Substitutions in an antibody Fv against a mycobacterial HicB antitoxin

A tryptophan in a helix near the N terminus was the most distinctive residue of the site, with glutamates and a serine close by. The site also took in a short strand and one face of a second helix. The target was a type II toxin-antitoxin system HicB family antitoxin from Mycobacteriaceae, and the binder was an antibody Fv.

Target sequence: MKPEWKASEYSYHIRWSAAERGYVASVAEFPALKSPPKPTPHAAFDALTASVVARLRQLDEDGQPRPEALAQAG

Starting design: VH: QITLKESGPTLVKPTQTLTLTCTFSGFSDIYAIYFVSWIRQPPGKALEWLALIISSDIKFNNPSLKSRLTVTKDTSKNQVVLTMTNMDPVDTATYYCARGVGRPYFQYWGQGTLVTVSS VL: DIQMTQSPSSLSTSVGDRVTITCRASQGIDDELAWYQQKPGKAPKLLIYEASSLQSGVASRFSGSGSGTDFTFTISSLQPEDVATYFCQQIFDYPLTFGQGTKLEIK

Co-folded model of the target and the binder:
Amino acid sequence: MKPEWKASEYSYHIRWSAAERGYVASVAEFPALKSPPKPTPHAAFDALTASVVARLRQLDEDGQPRPEALAQAG
Amino acid sequence: QITLKESGPTLVKPTQTLTLTCTFSGFSDIYAIYFVSWIRQPPGKALEWLALIISSDIKFNNPSLKSRLTVTKDTSKNQVVLTMTNMDPVDTATYYCARGVGRPYFQYWGQGTLVTVSS
Amino acid sequence: DIQMTQSPSSLSTSVGDRVTITCRASQGIDDELAWYQQKPGKAPKLLIYEASSLQSGVASRFSGSGSGTDFTFTISSLQPEDVATYFCQQIFDYPLTFGQGTKLEIK
């Protein structure tokens, strides 16, 4: 499964950050990842998914397992 | 309901650049990863995948068309744009945009637009 | 590139018959395969995803099976409205590729 398709299985959240004056996206399966603050939820989400895809590629190159999706389909 | 519509020229001369726009509406979920893809079908022939975009940082072109393809996404307009350079009569086809969520199973298709490349 | 080869290229059968179409991948693709129906002048319609999962709103007479390299699409009892071209598609690797299609007709 390509990393971009695996990334679609993860649990994403977008919130407004008053302190950062922007939208920040986060993902449950990678607690240390978050987007930089962005002017729109879409921009925050796109930035986060790029980071998730890059991290998945790095795990693959290192021979490490990908996180299991917390919210299974169905 | 999610809908897609292709727009752009229907007649193009050889060597010209084709620009097609896919406009979509009826978004259901703001937290889902979705993709838009361009697929073409020459008259009476098989479907050929051209390109797929999720975001400006996550996009893929069919390598058989090399650098002829550029795909971009304008989220504010709900549009994805395909640019294809150096058109040739063999590029005459119906061009579709298609969309889905998650894996690239094409759940939603536009009606298609026939692009004829001739002198 | 992963080549998808369908068999047969065309098929003519009677209403009520069982129809079987096969798709073979040039390498293993797990279950990452879809089946589409395309009627003349129309965009394709997704019928089956992940080799065997029926897409929402699709009639239960359509089914798919297989994994690895060999995949089968079945119509259990052919209906007049099933006259179309059917193709498989792999999503395992880029470029995404389609089978050449199977044209299904009624005798």

Every structure and every effect on binding described here was computed, not measured. Numbering ran sequentially along each chain and followed no antibody scheme. Binder residues are marked VH or VL, and all others belong to the target. Each variant was built on the best design so far, the incumbent, and compared with it.

VH I33L was predicted to render the binder neither more nor less potent at binding the target. In CDR-H1, VH Ile33 lay against target Ala7, Ser8, Tyr12, Phe45 and Thr49, where the two helices and the strand came together. Leucine kept all of these except Tyr12. The two side chains have the same size and differ in branching, so this partly hydrophobic patch seemed to accept either shape. The starting design remained the incumbent.

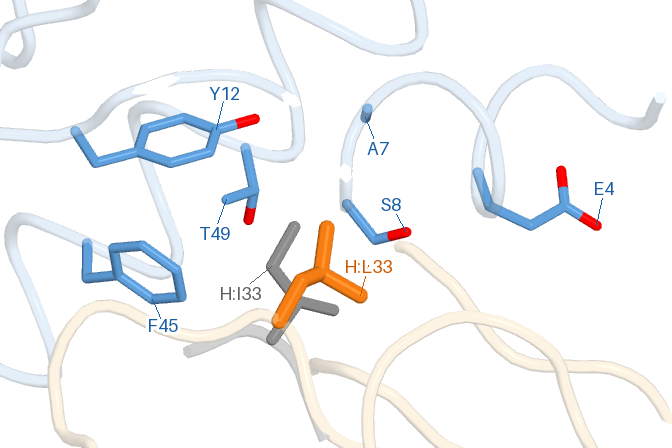
VH I33L beside target Ala7, Ser8, Tyr12, Phe45 and Thr49, with the old side chain in gray, the new one in orange and target residues in blue. Throughout, dashed lines are the polar contacts of just the one model drawn; the text follows the consensus of the predictions, so the two can differ.

With VH V36T/VL F92K engineered into the binder, the target was predicted to find it a tighter partner. Position VH 36 had no lasting contact with the target as either valine or threonine. VL Phe92 had grazed target Lys2, and the lysine replacing it only grazed Met1 and Lys2. The clearer changes lay elsewhere: VH Tyr31 settled against target Tyr12 and His13 and hydrogen bonded to the Ile14 backbone, while VH Ile54 left Trp5. An indirect adjustment of the loops was plausible, but the direct contacts did not explain the gain, and neither substitution could be credited alone. Both were carried forward.

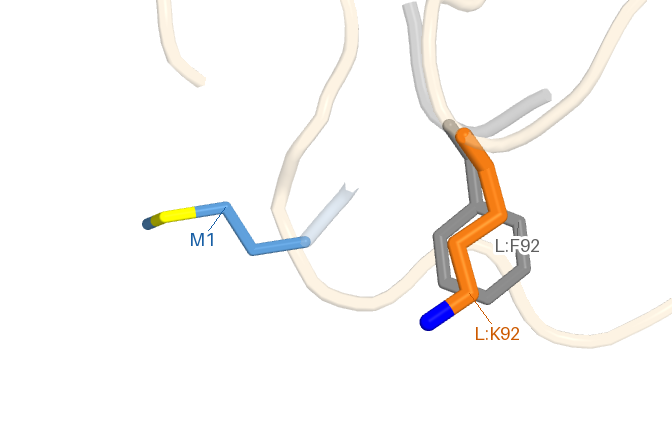
VL F92K beside target Met1.

Upon VH G102R, the complex with the target was predicted to form more readily. The glycine in CDR-H3 already made a backbone hydrogen bond to target Ser8. Arginine preserved that bond and also packed against the serine. No salt bridge appeared, so the benefit may have come from the added surface contact, or from restraining a flexible glycine position, more than from charge pairing. This variant became the incumbent.

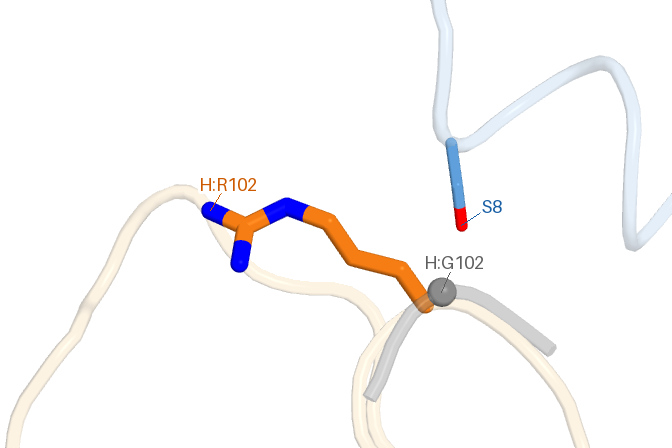
VH G102R beside target Ser8.

According to the structural model, VH F35Y increased binding to the target. The phenylalanine in CDR-H1 had rested against target Glu4 and Trp5. Tyrosine kept this packing and added hydrogen bonds to the Glu4 backbone and to Ser8, while VH Arg103 came into contact with Met1. The likely reason was that the ring already sat near polar groups of the helix, so a hydroxyl could reach them without giving up aromatic contact. The substitution joined the incumbent.

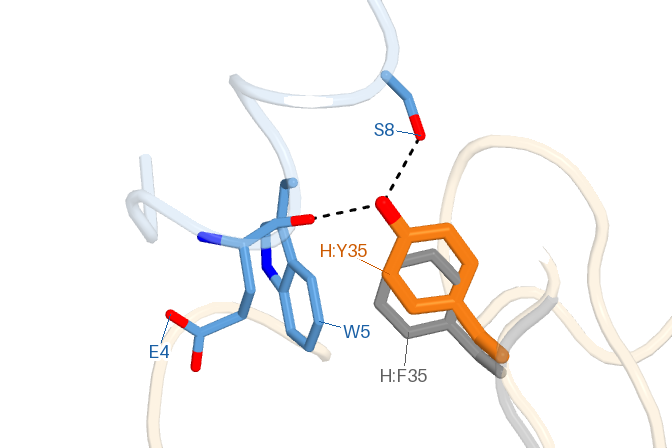
VH F35Y with target Glu4, Trp5 and Ser8.

VH R103S rendered the binder far less potent at binding the target in the prediction. VH Arg103 had lain along target Met1 and Trp5 and formed a salt bridge with Glu9. Serine, short and uncharged, did neither and only brushed His42 in a shifted pose. Also lost were the hydrogen bond from VH Tyr31 to Ile14, the contact of VH Ile58 with Ala50 and the salt bridge from framework VH Lys73 to Asp46. The arginine's reach and charge appeared to help position the whole Fv, and it was retained.

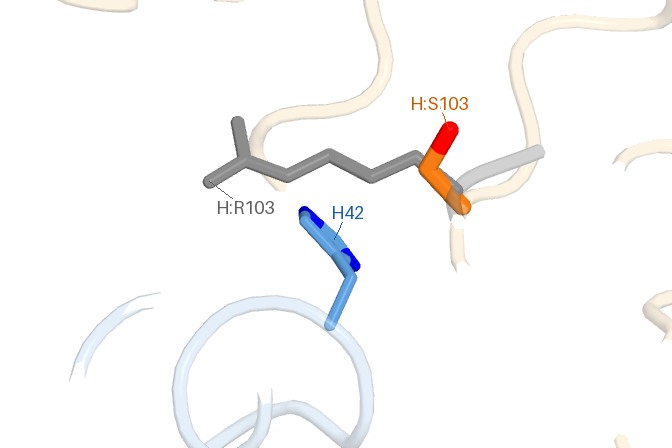
VH R103S with target His42, the old binder laid onto the new pose.

With VH F60H built in, the target was expected to find the binder an essentially unchanged partner. VH Phe60 in CDR-H2 had packed against target Glu4, and histidine kept that contact while adding a hydrogen bond to it. VH Ile58 also reached Glu4, but VH Tyr31 lost its bond to the Ile14 backbone. The gains and the loss may have cancelled, so a new hydrogen bond was no guarantee of improvement. The incumbent kept its phenylalanine.

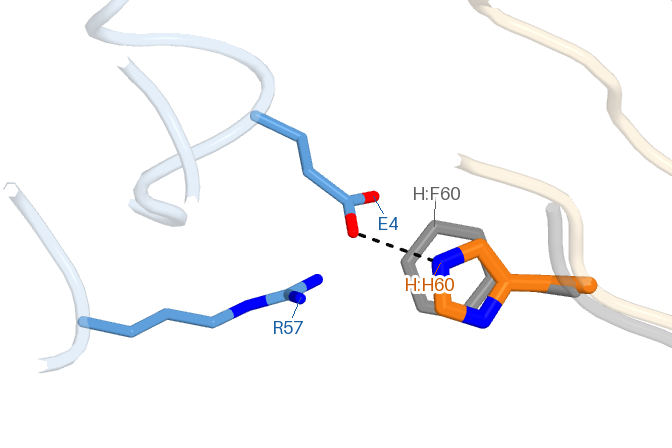
VH F60H with target Glu4 and Arg57.

Upon VH S55H/R102S, the modelled complex formed far less readily. VH Ser55 had only skimmed target Asp46 and Ala50, and histidine packed against both. Serine at VH 102 kept the backbone hydrogen bond to Ser8 but gave up the arginine's packing there, and VH Tyr35 lost its own bond to Ser8. Closer contact with the second helix apparently did not make up for a weaker hold on the first, though the cost could not be divided between the substitutions. Neither was kept.

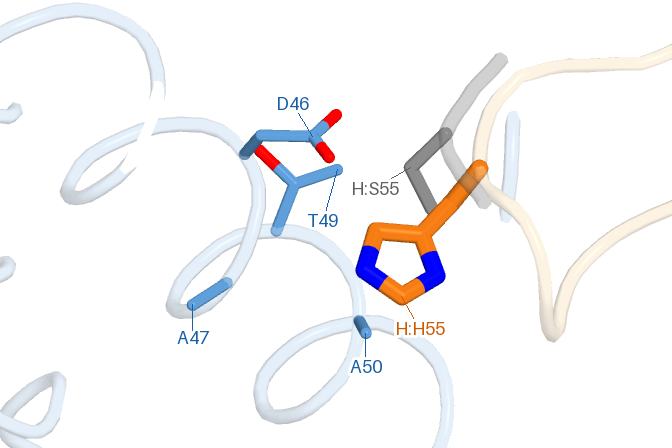
VH S55H with target Asp46, Ala47, Thr49 and Ala50.

In the structural model, VH Y31W decreased binding to the target. VH Tyr31 had stretched along target Tyr12, His13 and Ile14 and hydrogen bonded to the Ile14 backbone. Tryptophan touched Ile14 and Pro41, without the bond or the rest of the strand contact. The larger ring system probably matched this strand less well than tyrosine did, and the incumbent stood.

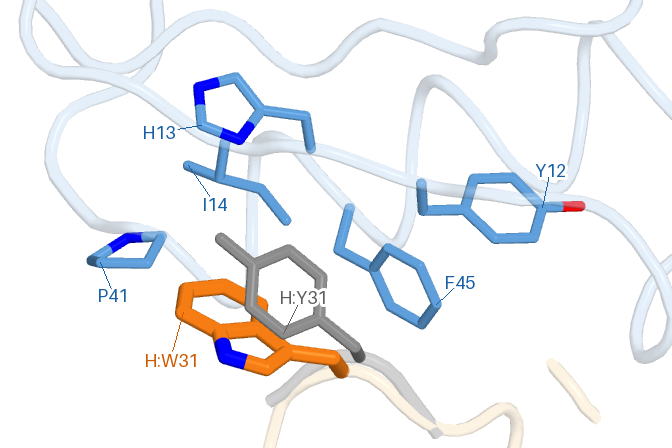
VH Y31W with target Tyr12, His13, Ile14, Pro41 and Phe45.

VL I91P was computed to render the binder much less potent at binding the target. VL Ile91 in CDR-L3 had held target Trp5 by both packing and a backbone hydrogen bond, whereas proline hardly reached it. The bond from VH Tyr35 to Ser8, the contact of VH Arg103 with Met1 and the salt bridge from VL Asp93 to Lys2 went as well. Proline restricts backbone geometry, and it may have bent the loop out of the shape that met the tryptophan. Isoleucine stayed.

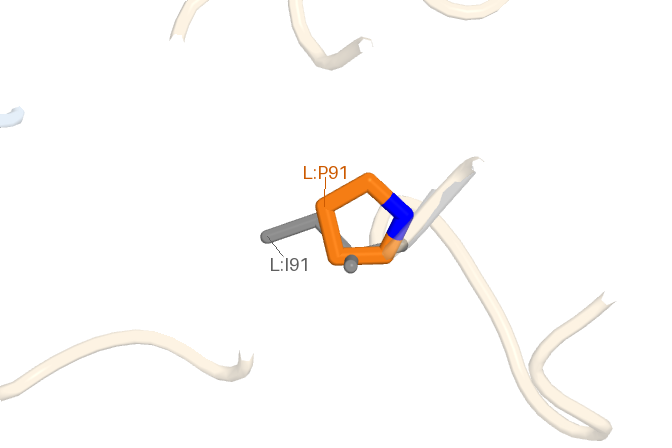
VL I91P, the old binder laid onto the new pose, with no target residue close enough to be drawn.

With VL E32D introduced, the target was predicted to find the binder a looser partner. VL Glu32 in CDR-L1 had made only glancing contact with target Met1 and Trp5, and aspartate made none that persisted. Meanwhile VH Arg103 lost its packing against Met1 and its salt bridge to Glu9. Since the charge was conserved and the side chain shortened by one methylene, one reading was that the glutamate's length helped hold that arginine in place. The variant was dropped.

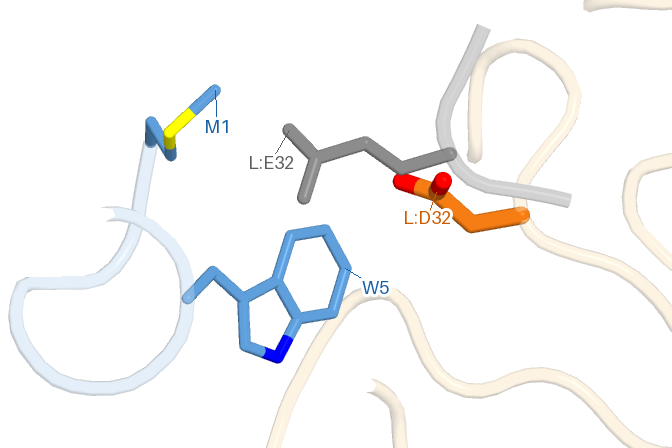
VL E32D with target Met1 and Trp5.

Upon VH I33W/P104Y, the complex was predicted to form far less readily. VH Ile33 had sat against target Ala7, Ser8, Phe45 and Thr49. Tryptophan kept Phe45 but otherwise moved to Tyr12, His13 and Ile14, while VH Tyr31 lost its packing against Tyr12 and His13 and its bond to Ile14. Tyrosine at VH 104 kept the proline's contact with Trp5 and added a hydrogen bond to Ser8. The pose shifted, bringing VH Asp29 onto Pro41 and VH Ala32 onto Pro41 and His42. The added bulk seemed to displace a better arrangement, although neither substitution was tested alone. The incumbent was unchanged.

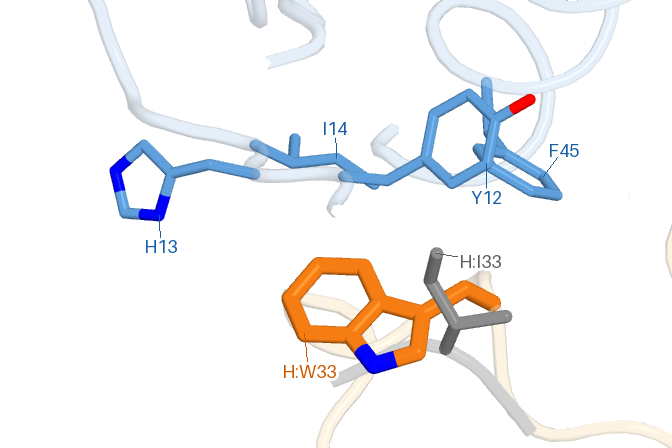
VH I33W with target Tyr12, His13, Ile14 and Phe45, the old binder laid onto the new pose.

According to the model, VH Y35G greatly decreased binding to the target. Glycine removed the tyrosine's packing against target Glu4 and Trp5 and its hydrogen bonds to the Glu4 backbone and Ser8, leaving only a faint touch on Trp5. The tryptophan gained contact with VH Ile54 and a hydrogen bond to VL Tyr94 but lost its hold on VL Ile91, and VH Tyr31 lost its bond to Ile14. Taken with the phenylalanine comparison, this suggested that the ring lined the space around Trp5 while the hydroxyl secured the helix. Tyrosine was retained.

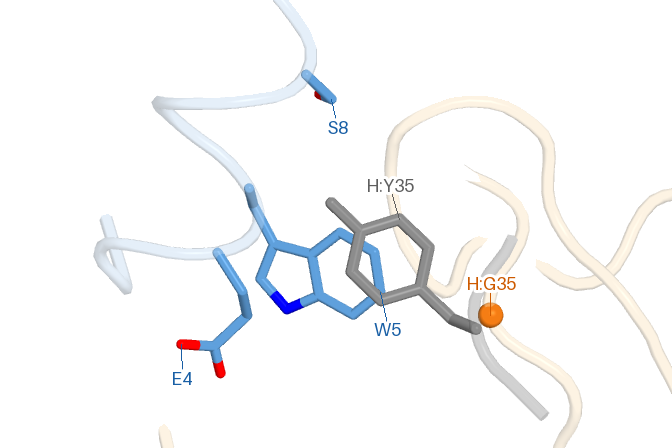
VH Y35G with target Glu4, Trp5 and Ser8.

VH R102L left the binder less potent at binding the target, as modelled. The arginine's packing and backbone hydrogen bond at target Ser8 disappeared, and leucine lay against Phe45 in a different pose. A purely hydrophobic side chain may have favored that aromatic surface, but with the whole binder repositioned the cause was hard to isolate. Arginine stayed in the incumbent.

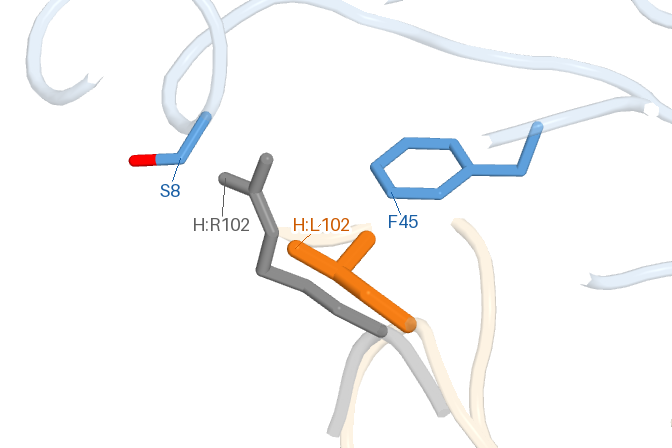
VH R102L with target Ser8 and Phe45, the old binder laid onto the new pose.

With VH I54L engineered in, the target was predicted to find the binder a much looser partner. VH Ile54 in CDR-H2 had packed against target Glu4, which leucine only brushed. VH Ser55 gained a hydrogen bond to Asp46, but VH Lys73 lost its salt bridge to that residue and VH Ile58 left Ala50. The exchange that had been tolerated at VH 33 was costly here, perhaps because branching close to the backbone helped set the shape of this loop. It was not carried forward.

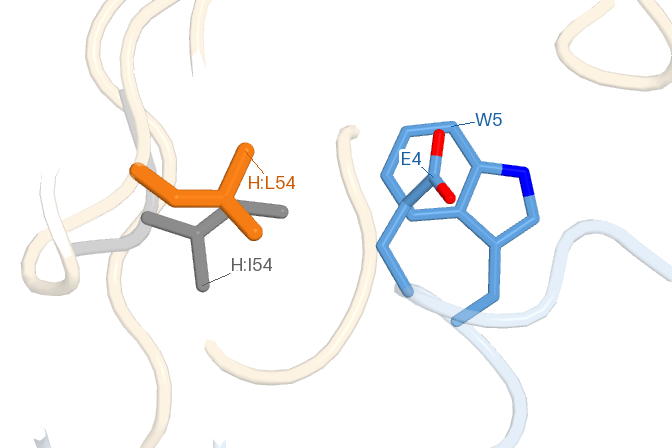
VH I54L with target Glu4 and Trp5.

Upon VH Y35T/R103V, the computed complex formed much less readily. Threonine at VH 35 scarcely reached target Trp5 and replaced none of the tyrosine's interactions with Glu4 and Ser8. Valine at VH 103 still packed against Trp5 but lacked the arginine's contact with Met1 and salt bridge to Glu9. VH Ile33 also left Thr49, and VH Arg102 lost its backbone bond to Ser8. The shares of the loss were unknown, but it agreed with the earlier variants that shortened either side chain alone. Both substitutions were discarded.

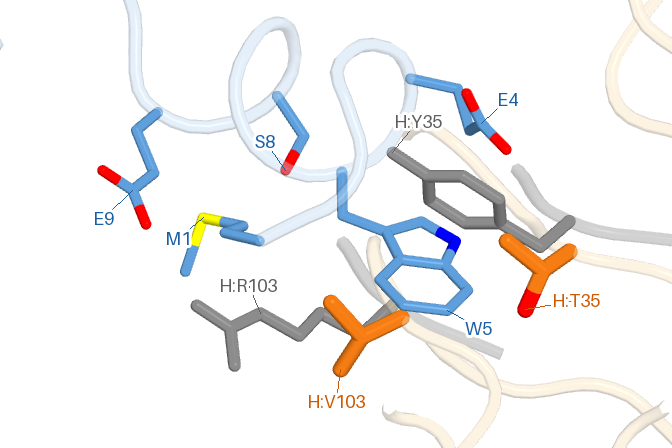
VH Y35T/R103V with target Met1, Glu4, Trp5, Ser8 and Glu9.

The structural model indicated that VH I58T decreased binding to the target. VH Ile58 had covered target Thr49, Ala50 and Val53, a largely nonpolar patch on the second helix. Threonine kept no stable contact. It is branched like isoleucine but smaller and more polar, which probably made it a poor match for that surface. The incumbent stood.

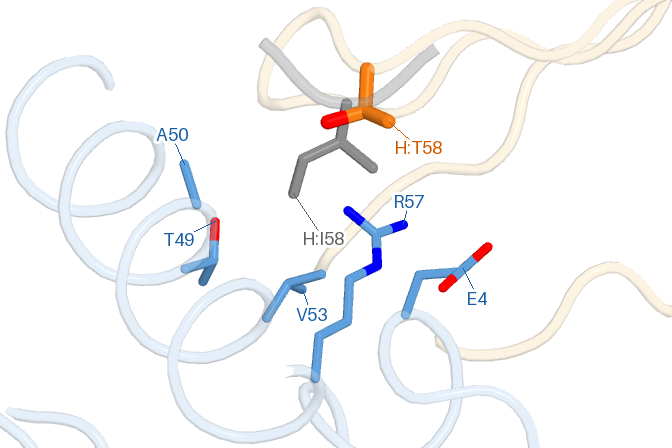
VH I58T with target Thr49, Ala50 and Val53, along with Glu4 and Arg57.

VH P104G was predicted to render the binder far less potent at binding the target. VH Pro104 had rested against target Trp5, and glycine made no lasting contact. In the shifted pose, VH Tyr35 packed against Ser8 and VH Ile54 and VH Ser55 met Phe45, while VH Tyr31 left Tyr12 and VH Ile33 left Ala7 and Ser8. Proline likely supplied both a surface for the tryptophan and stiffness for CDR-H3, neither of which glycine could offer. It was retained.

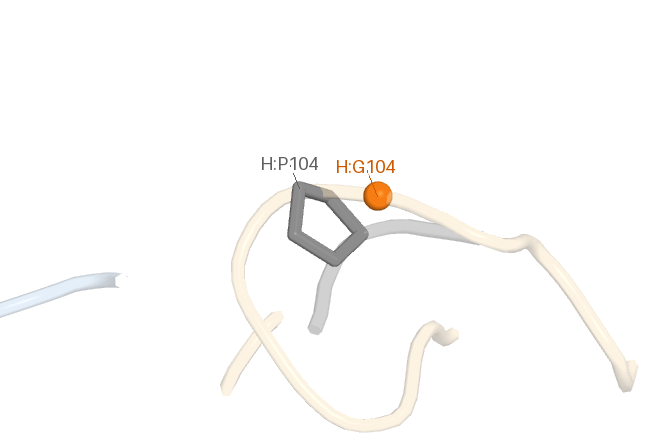
VH P104G, the old binder laid onto the new pose, with no target residue near enough to be drawn.

With VH I58L/VL L96Y in the binder, the target was expected to find it a far looser partner. Leucine at VH 58 only grazed target Val53, where isoleucine had covered Thr49, Ala50 and Val53. VL Leu96 had lightly touched Trp5, and tyrosine there held no steady contact. The pose shifted, VH Tyr35 lost its packing against Trp5 and its bond to the Glu4 backbone, and VH Tyr31 lost its bond to Ile14. Altered branching in CDR-H2, extra bulk in CDR-L3 or both could have been responsible. Neither substitution was adopted.

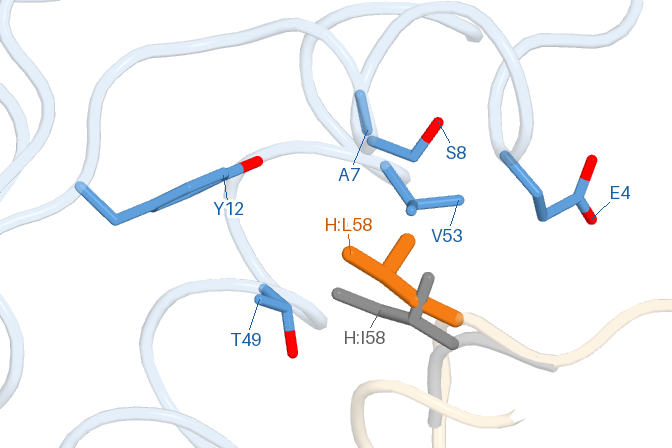
VH I58L with target Glu4, Ala7, Ser8, Tyr12, Thr49 and Val53, the old binder laid onto the new pose.

The best design overall carried VH F35Y/V36T/G102R and VL F92K. It was predicted to bind far better than the starting design, and its interface was modelled with confidence.

Final design: VH: QITLKESGPTLVKPTQTLTLTCTFSGFSDIYAIYYTSWIRQPPGKALEWLALIISSDIKFNNPSLKSRLTVTKDTSKNQVVLTMTNMDPVDTATYYCARGVRRPYFQYWGQGTLVTVSS VL: DIQMTQSPSSLSTSVGDRVTITCRASQGIDDELAWYQQKPGKAPKLLIYEASSLQSGVASRFSGSGSGTDFTFTISSLQPEDVATYFCQQIKDYPLTFGQGTKLEIK

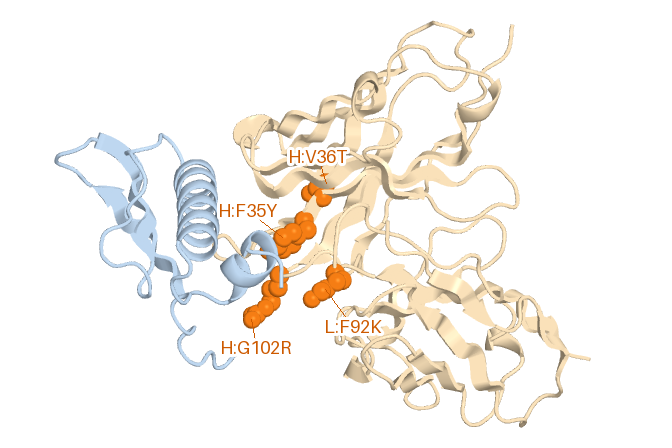
The whole final complex, with the target in pale blue, the binder in pale orange and the side chains that differ from the start as orange spheres.

The predictions favored a binder that surrounded target Trp5 and met the polar groups around it. VH Tyr35, VH Leu52, VH Arg103, VH Pro104, VL Ile91 and VL Tyr94 all lay against the tryptophan. Position VH 35 did best with an aromatic ring bearing a hydroxyl for the Glu4 backbone and Ser8, and VH 103 with a long, positive side chain able to reach Glu9. Arginine was preferred at VH 102, against Ser8, as were proline at VH 104 and isoleucine at VL 91. VL Asp93 paired with Lys2, and glutamate outperformed aspartate at VL 32 despite little direct contact. VH Thr36 and VL Lys92 were supported only as a pair.

Beyond the tryptophan, the predictions favored tyrosine at VH 31 along the strand from Tyr12 to Ile14, a medium aliphatic side chain at VH 33 between the helices, isoleucine at VH 54 beside Glu4, and isoleucine at VH 58 on Thr49, Ala50 and Val53, with VH Lys73 paired to Asp46. Either phenylalanine or histidine served at VH 60. They disfavored trimming the side chains around Trp5, putting proline at VL 91, enlarging the ring at VH 31 and placing a small polar residue at VH 58. Conservative exchanges were not reliably harmless, and new contacts brought no predicted gain when the established hold on the helices and strand was loosened to make them.